Biochemist: The target is a DUF4268 domain-containing protein from Adlercreutzia, and the binder is a nanobody. The site is mostly helical, and it sets a mixed chemical problem. Acidic E31, D90, E143, D146 and E147 lie near basic K91, R136 and K142, with apolar A94, V95, L96 and L144 among them. A binder has to answer charge and grease together. Here are the two chains, each numbered sequentially from its first residue.

Target: MVKMSGELTETERVKLSYWTKYHEIAQENSEFMALFKPRKPSKDHWSTLGCGSSEYHMALLIDTQHKRIGIEFYVPDNKEIGHRAISLRDKFEAVLQLKAAPFDAKKASGLRFYKDGYDIKGKPEKWSSFIATQLRWAIAMKELIDELGL

Starting nanobody: QVQLVESGGGPVEAGGSLRLSCAASGRTSGLGGMAWFRQAPGKEREFLSVLLRHTGPTSIADSVKGRFTMSRDPAKITVYLQMNGLKPEDTAVYYCAAIRLSSLPGPRDIRGYGDWGQGTQVTVSS

Backbone model:
């Protein structure tokens, strides 16, 4: 498919629509809104969630190719915090009931989590359910971060 | 701290049913789950069941699986223990307990539970 300058691809349009729906649903969730300020919808595979620190943030993740949704704890440039989070991965796994994928890159480090069975492109009628799952993960991860004092 | 208030205990005939309730209040931020334990006369406190706050499913002890069911009120921080087919060996003080998010994994381990209710007596007669 030839991409025209300034036009969104089909996949980018789907992602923008998903984050637009997320933005609408999140604003009606009082528990979520007590903790987060949802970001403006975009065409990206992530939506950042600030969590009260300049050293790290969380993000909701979507992966249309592999039909999964996710969440991450992301530390852009502080190995002390990132390695501490990785050493505590069992607590994150227990709280989320998901397997952690730790990452330890040149500068960034943290924990990434995905769950299969979330076909965003093929199942738009299920987006409210997918989003509800991601909101629950965000609330749980934020409460754990606060409990741990990260 | 989290305050826990149990209710629903009492005498019951063998084969009967009871429903225990536990309401949580106070500082519920950081609450990881709520659990039921019991302590029969002369025995150690025994894990029965736990519901994790943000996720399911629950964990339930083999000794009561199929007879006891734990559930929650989605609108409140309240959990229930539905006890069916009660036997005299189920006679015990039943306790509600709360575990912090930071004490997971290990929701069956009594040492992770920092807040406890007063207990409610269940007495099953022959």
């Amino acid at each position: 498919m030839v991409k025209m300058s300034g036009e969104l691809t089909e996949t980018e349009r789907v992602k923008l629509s998903y984050w637009t729906k997320y933005h609408e649903i999140a604003q009606e969730n009082s528990e979520f809104m007590a903790l987060f300020k949802p970001r403006k919808p975009s065409k990206d595979h992530w939506s950042t969630l600030g969590c009260g620190s300049s050293e790290y943030h969380m993000a909701l993740l979507i992966d249309t190719q592999h039909k999964r949704i996710g969440i991450e704890f992301y530390v852009p440039d502080n190995k002390e915090i990132g390695h501490r989070a990785i050493s505590l991965r069992d607590k994150f796994e227990a709280v989320l009931q998901l397997k952690a994928a730790p990452f330890d890159a040149k500068k960034a480090s943290g924990l990434r989590f995905y769950k299969d069975g979330y076909d965003i492109k093929g199942k738009p009628e299920k987006w409210s359910s997918f989003i509800a799952t991601q909101l629950r993960w965000a609330i749980a991860m934020k409460e754990l971060i606060d409990e741990l004092g990260l | 701290q989290v305050q826990l208030v149990e209710s629903g205990g009492g005498p019951v005939e063998a084969g009967g049913s009871l429903r225990l309730s536990c309401a949580a209040s106070g500082r519920t931020s950081g609450l990881g789950g709520m659990a039921w334990f019991r302590q029969a006369p002369g025995k150690e406190r025994e894990f029965l069941s736990v519901l994790l706050r943000h996720t399911g499913p629950t964990s339930i002890a083999d000794s009561v699986k199929g007879r006891f069911t734990m559930s929650r009120d989605p609108a409140k921080i309240t959990v229930y223990l539905q006890m069916n087919g009660l036997k005299p060996e189920d006679t015990a003080v039943y306790y509600c307990a709360a575990i912090r998010l930071s004490s997971l994994p290990g929701p069956r381990d009594i040492r992770g539970y920092g807040d406890w209710g007063q207990g409610t007596q269940v007495t099953v007669s022959s």

Structural biologist: One caution covers everything that follows: the structures and the outcomes alike are computed, and none has been measured. In the starting model, the binder's CDR2 places R53 by target E31 and E143, and H54 by R136, E143 and A140. In CDR3, R100 pairs with E147, while L101, L104 and P105 cover the apolar patch and its edge. This design is the first incumbent.

Biochemist: Begin in CDR3, with L to K at position 104. How does that variant fare?

Structural biologist: It ranks far worse, so the starting design stays the incumbent. L104 packs against target A94 and V95, whereas the K104 variant yields no pose the model trusts. A likely reason is that a charged side chain is a poor match for that apolar surface.

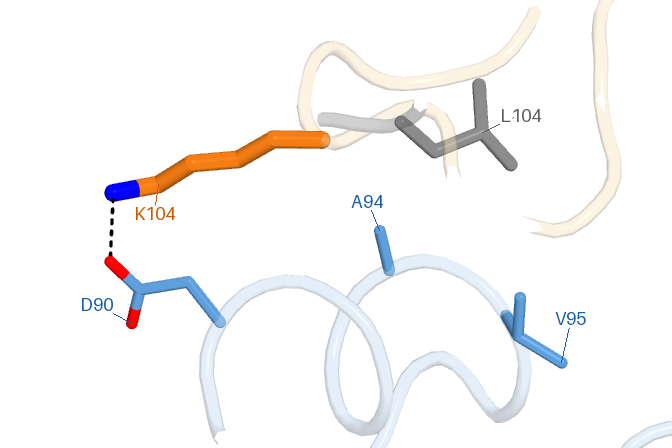
L to K at position 104, with the old side chain in gray, the new one in orange and target residues D90, A94 and V95 in blue. Here and below, any dashes link polar atoms that lie close in one sampled model; the description keeps to bonds found in a majority of the models.

Biochemist: Now CDR1, where S to Y at position 29 swaps a small polar residue for a large aromatic one.

Structural biologist: The substitution is computed to be favorable, and the Y29 variant becomes the incumbent. S29 has no lasting contact with the target. Y29 packs against L35, E143 and D146 and hydrogen-bonds to D146, and the backbone of neighboring G30 gains a hydrogen bond to E143. L104 loses its packing on A94, a cost that the gains presumably outweigh. The ring probably helps by offering both an apolar face and a polar hydroxyl.

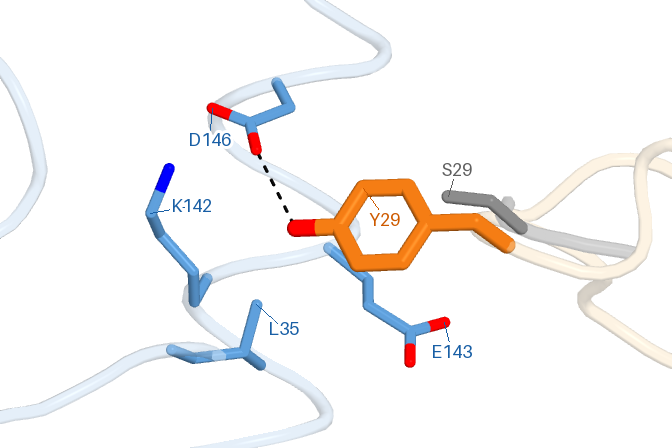
S to Y at position 29, shown with target residues L35, K142, E143 and D146.

Biochemist: With so many acids nearby, what about a positive charge there, Y to K at position 29?

Structural biologist: The predicted effect is negative, and Y29 stays. K29 only grazes E147. The packing on L35, E143 and D146 disappears, along with the hydrogen bond to D146 and the one from G30's backbone to E143. Opposite charge alone apparently doesn't replace what the aromatic ring supplies.

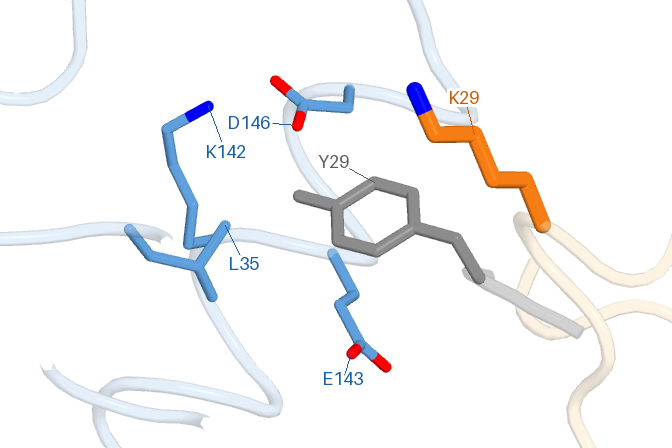
Y to K at position 29, shown with target residues L35, K142, E143 and D146.

Biochemist: Back to CDR3, for L to P at position 101.

Structural biologist: That variant ranks far worse, and the incumbent is unchanged. L101 packs against V95, E143 and L144, but with P101 the model settles on no reliable pose. Proline is rigid and restricts the backbone, so it may disturb the loop as well as remove leucine's flexible apolar side chain.

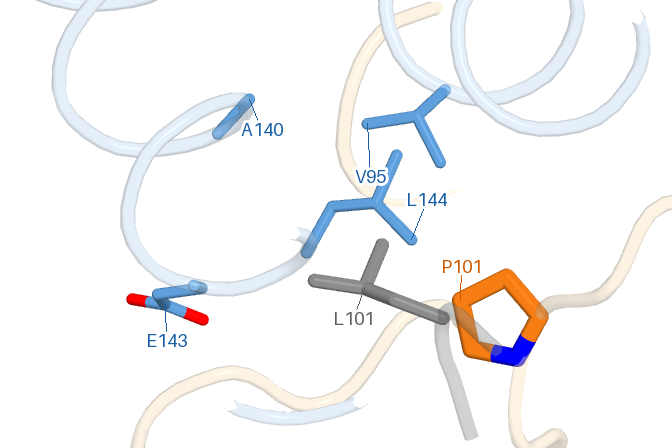
L to P at position 101, with the variant laid onto the earlier design's pose beside target residues V95, A140, E143 and L144.

Biochemist: And P to V at position 57, in CDR2?

Structural biologist: It ranks better, so V57 joins Y29 in the incumbent. P57 makes only slight contact with target Q97, while V57 packs against it. The fuller contact is a plausible source of the predicted gain.

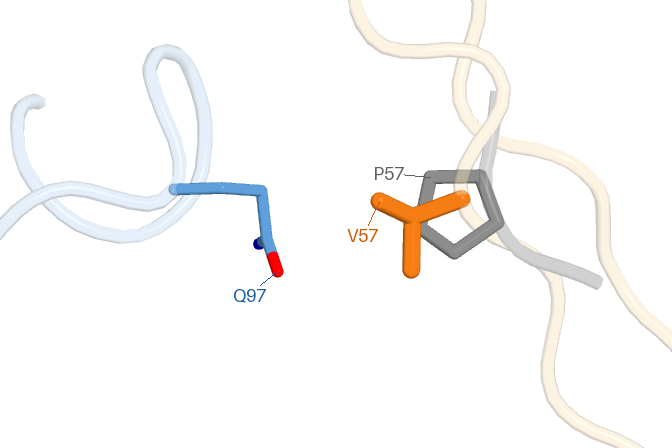
P to V at position 57, shown with target residue Q97.

Biochemist: Does the new background change the verdict on Y to K at position 29?

Structural biologist: No, the repeat is again computed to be unfavorable, and the incumbent keeps Y29. K29 now brushes L35, E143 and E147, but it neither packs firmly nor recovers the hydrogen bond to D146. The earlier inference holds: a positive charge is a weak substitute for the tyrosine here.

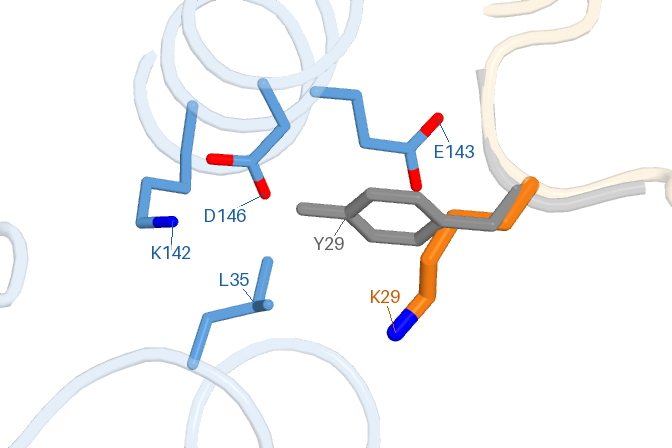
Y to K at position 29 in the V57 background, shown with target residues L35, K142, E143 and D146.

Biochemist: Then Y to F at position 29 keeps the ring and removes only the hydroxyl.

Structural biologist: This variant ranks worse too, so Y29 remains. F29 still packs on E143 and D146, but contact with L35 and the hydrogen bond to D146 are gone. Farther off, R27's salt bridge with E147 and L104's backbone hydrogen bond to K91 also vanish. The ring by itself seems insufficient, and the missing hydroxyl is probably part of the reason.

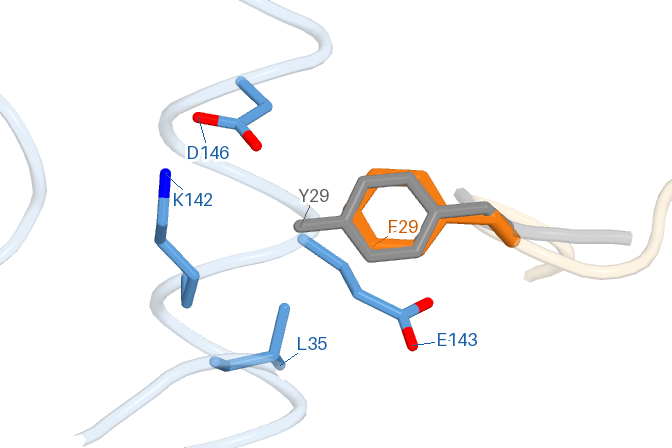
Y to F at position 29, shown with target residues L35, K142, E143 and D146.

Biochemist: Next door is a residue with no side chain. What does G to N at position 30 do?

Structural biologist: It ranks far worse, and the incumbent stands. G30's backbone hydrogen-bonds to E143, and the N30 variant gives no dependable pose. Adding a side chain may cost the loop the freedom or space that glycine allows.

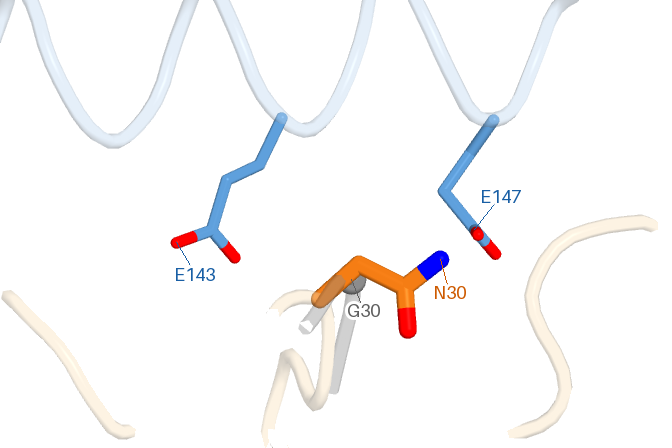
G to N at position 30, with the variant laid onto the earlier design's pose beside target residues E143 and E147.

Biochemist: In CDR3, consider R to Y at position 100.

Structural biologist: The predicted effect is strongly negative, so R100 is retained. R100 forms a salt bridge with E147, and Y100 merely skims that residue. Tyrosine is neutral at ordinary pH and cannot replace the charge pairing, which likely accounts for much of the drop.

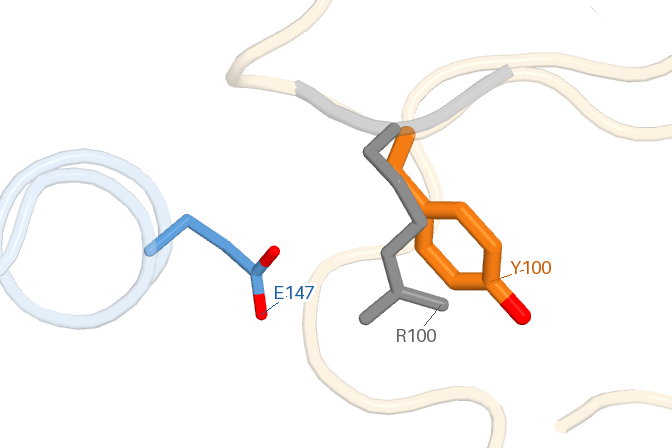
R to Y at position 100, shown with target residue E147.

Biochemist: Back in CDR2, try V to Y at position 57.

Structural biologist: It ranks about level with the incumbent, which keeps V57. Both side chains pack against Q97. The extra size and the ring bring no clear predicted benefit, perhaps because valine already covers what is within reach.

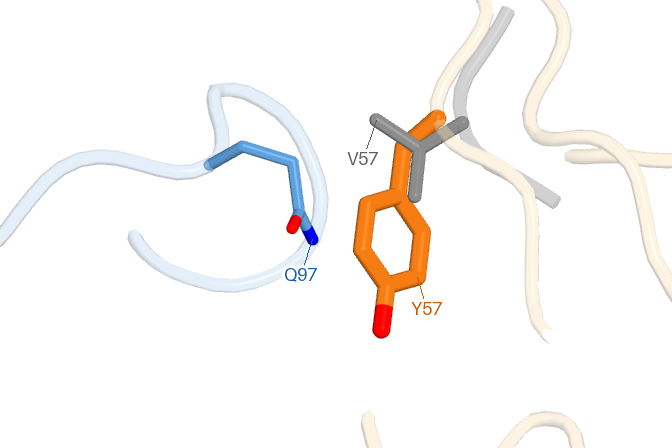
V to Y at position 57, shown with target residue Q97.

Biochemist: Position 104 again, this time L to Y.

Structural biologist: The variant ranks worse, and L104 stays. That is not obvious from the local contacts: Y104 keeps the backbone hydrogen bond to K91 and packs on A94 and V95, where the incumbent's model shows no firm side-chain packing. One loss appears elsewhere, T55's packing on L96, but whether it explains the result is uncertain.

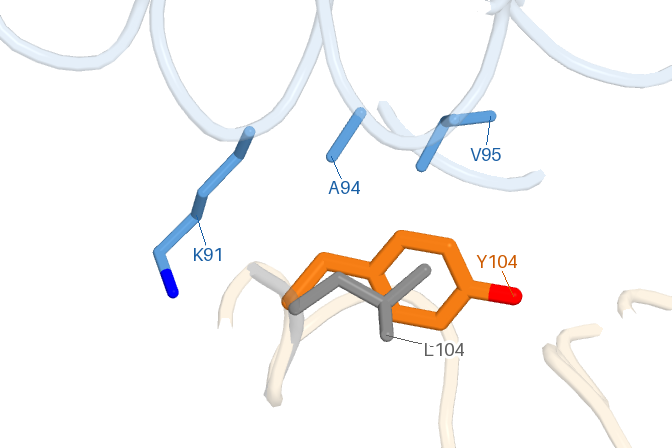
L to Y at position 104, shown with target residues K91, A94 and V95.

Biochemist: What about a larger apolar group at the neighboring contact, L to F at position 101?

Structural biologist: It is computed to be very unfavorable, and L101 holds its place. F101 retains the packing on V95, E143 and L144 and adds A140, while H54 gains contact with I139. More contact, then, comes with a much poorer rank. The contacts don't say why; the bulkier ring may simply fit less well.

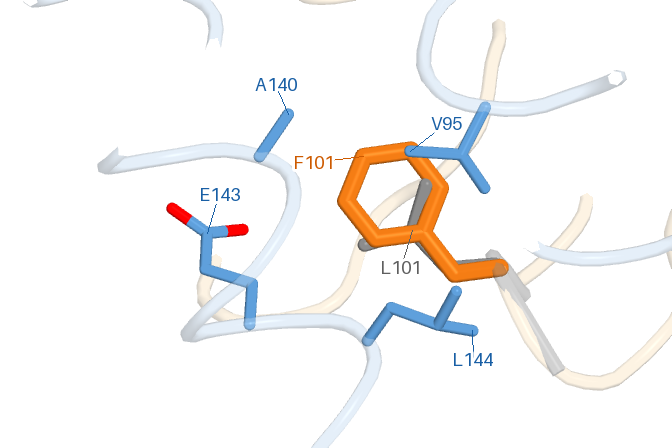
L to F at position 101, shown with target residues V95, A140, E143 and L144.

Biochemist: Then G to R at position 30, placing a positive charge near the acids.

Structural biologist: This one ranks far worse, so G30 remains. R30 does pack on D146 and E147, but the backbone hydrogen bond to E143 is lost. So are R27's salt bridge with E147 and H54's hydrogen bond and packing with R136. As with asparagine, a side chain at this position seems to disturb more than it contributes.

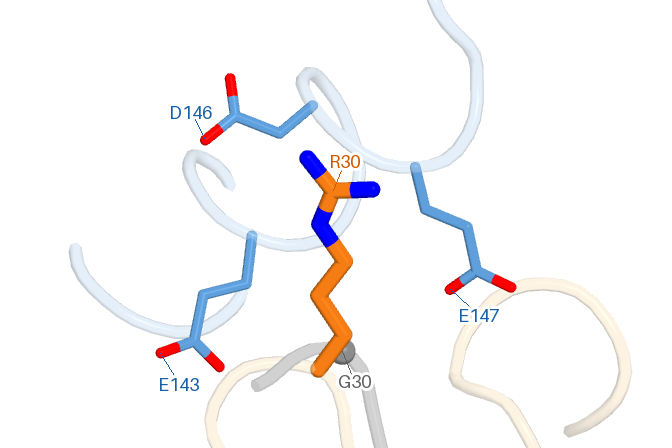
G to R at position 30, shown with target residues E143, D146 and E147.

Biochemist: K91 is basic, so consider L to E at position 104.

Structural biologist: The variant ranks worse, and the incumbent doesn't change. E104 scarcely meets K91, and L104's backbone hydrogen bond to that residue is lost. S102 trades its own backbone bond to K91 for a hydrogen bond to E147, and S103's backbone picks up K91. Packing by T55 on L96 and by P105 on D90 also goes. A charged group is probably ill suited to this partly apolar spot, whichever its sign.

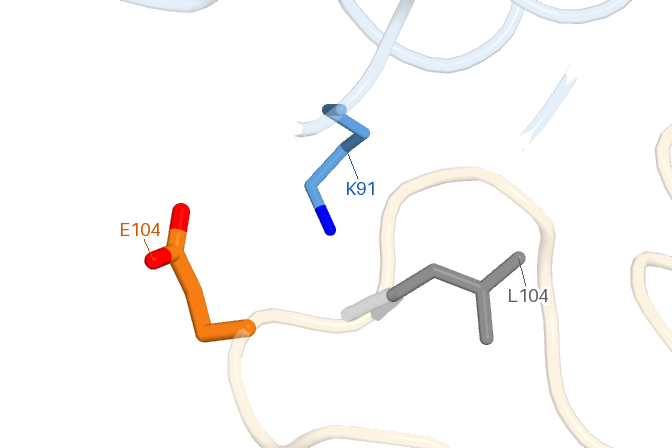
L to E at position 104, with the old binder laid onto the new pose beside target residue K91.

Biochemist: In CDR1, what follows from L to Q at position 31?

Structural biologist: It ranks far worse, leaving L31 in the incumbent. L31 makes only marginal contact with E143, yet the Q31 variant has no trustworthy pose. The contacts can't explain so large an effect. Leucine's apolar character may matter within the binder itself, but that is a guess.

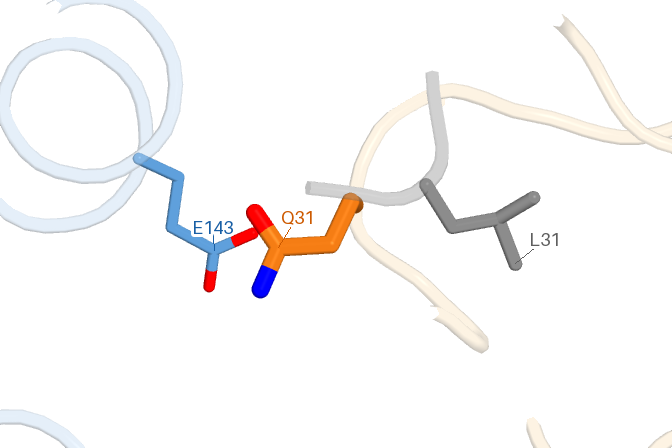
L to Q at position 31, with the variant laid onto the earlier design's pose beside target residue E143.

Biochemist: And S to N at position 102, in CDR3, one polar residue for another?

Structural biologist: The predicted effect is strongly negative, so S102 stays. Its backbone hydrogen-bonds to K91 and its side chain packs on E147, whereas N102 leaves the model without a convincing pose. Since both residues are polar and uncharged, the larger size of asparagine is the likelier problem.

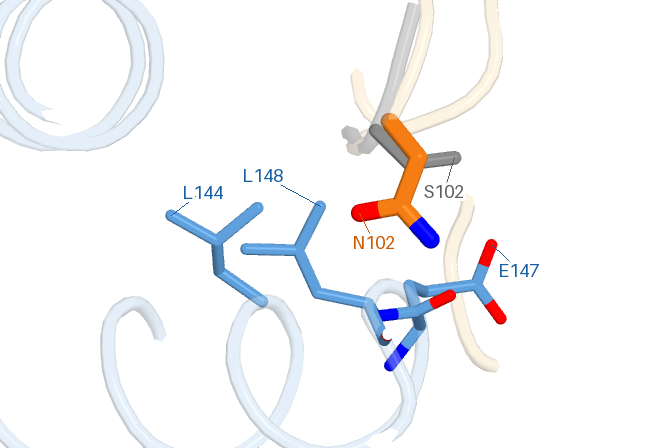
S to N at position 102, with the variant laid onto the earlier design's pose beside target residues L144, E147 and L148.

Biochemist: A little farther along the loop, take P to Y at position 105.

Structural biologist: It ranks worse, and P105 is kept. P105 packs on D90 and K91, while Y105 finds no lasting contact. The backbones of L101 and S103 gain hydrogen bonds to K91, but S102's is lost, as are H54's hydrogen bond and packing with R136. The bulkier side chain probably doesn't fit the same place.

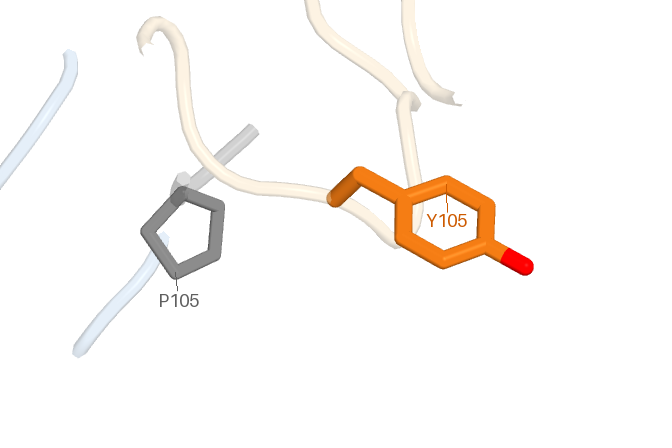
P to Y at position 105, with the old binder laid onto the new pose and no target residue close enough to be drawn.

Biochemist: Now a paired variant in CDR3: S to K at position 103 together with P to A at position 107.

Structural biologist: The pair ranks better and becomes the incumbent. Contacts offer no explanation: residue 103 touches K91 only lightly before and after, and residue 107 has no steady target contact either way. Neither substitution is tested alone, so the credit can't be divided.

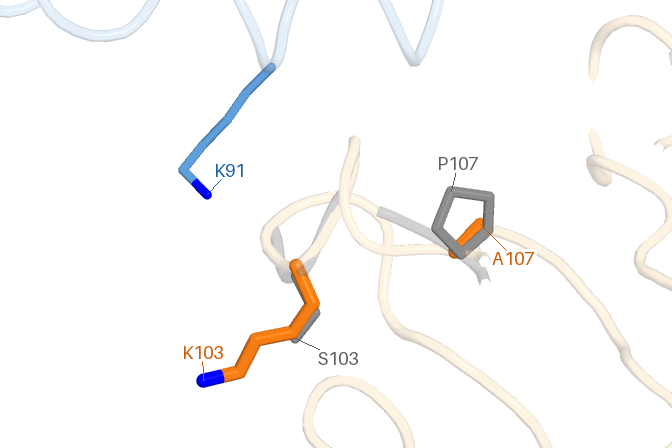
S to K at position 103 with P to A at position 107, shown with target residue K91.

Biochemist: Which design stands at the end, and how does it compare with the start?

Structural biologist: The incumbent carrying Y29, V57, K103 and A107 is the overall best. It ranks far better than the starting design, and its interface is modelled with confidence, though whether it truly binds is unknown.

Final nanobody: QVQLVESGGGPVEAGGSLRLSCAASGRTYGLGGMAWFRQAPGKEREFLSVLLRHTGVTSIADSVKGRFTMSRDPAKITVYLQMNGLKPEDTAVYYCAAIRLSKLPGARDIRGYGDWGQGTQVTVSS

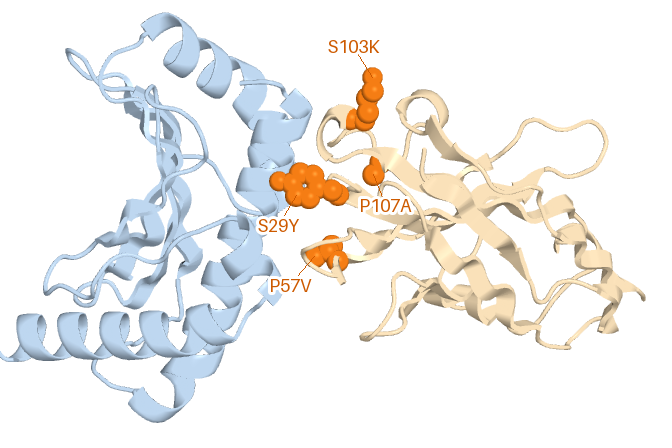
The whole final complex, with the target in pale blue, the binder in pale orange and the side chains that differ from the start as orange spheres.

Biochemist: What, then, does this target want from a binder?

Structural biologist: In CDR1, the predictions favor tyrosine at 29, which joins ring packing to a hydrogen bond with D146; serine, lysine and phenylalanine all rank lower. They favor bare glycine at 30 and leucine at 31, though the reason for the leucine is unclear.

In CDR3, they favor arginine at 100 to pair with E147, and leucine at 101 against V95, E143 and L144. Small serine suits 102, leucine suits 104 by A94 and V95, and proline suits 105 near D90. In CDR2, valine or tyrosine at 57 serves about equally against Q97, and both look preferable to proline, though tyrosine is compared only with valine. R27, R53, H54 and T55 also contact the target in the final model, but no variant tests them.

Biochemist: And what should a designer avoid?

Structural biologist: The predictions speak against charge at 104, added side chains at 30, and loss of the positive charge at 100. They also warn against assuming that more contact means a better design, since F101 and Y104 both add packing and rank lower. The K103 and A107 pair is worth keeping together until each is tried alone.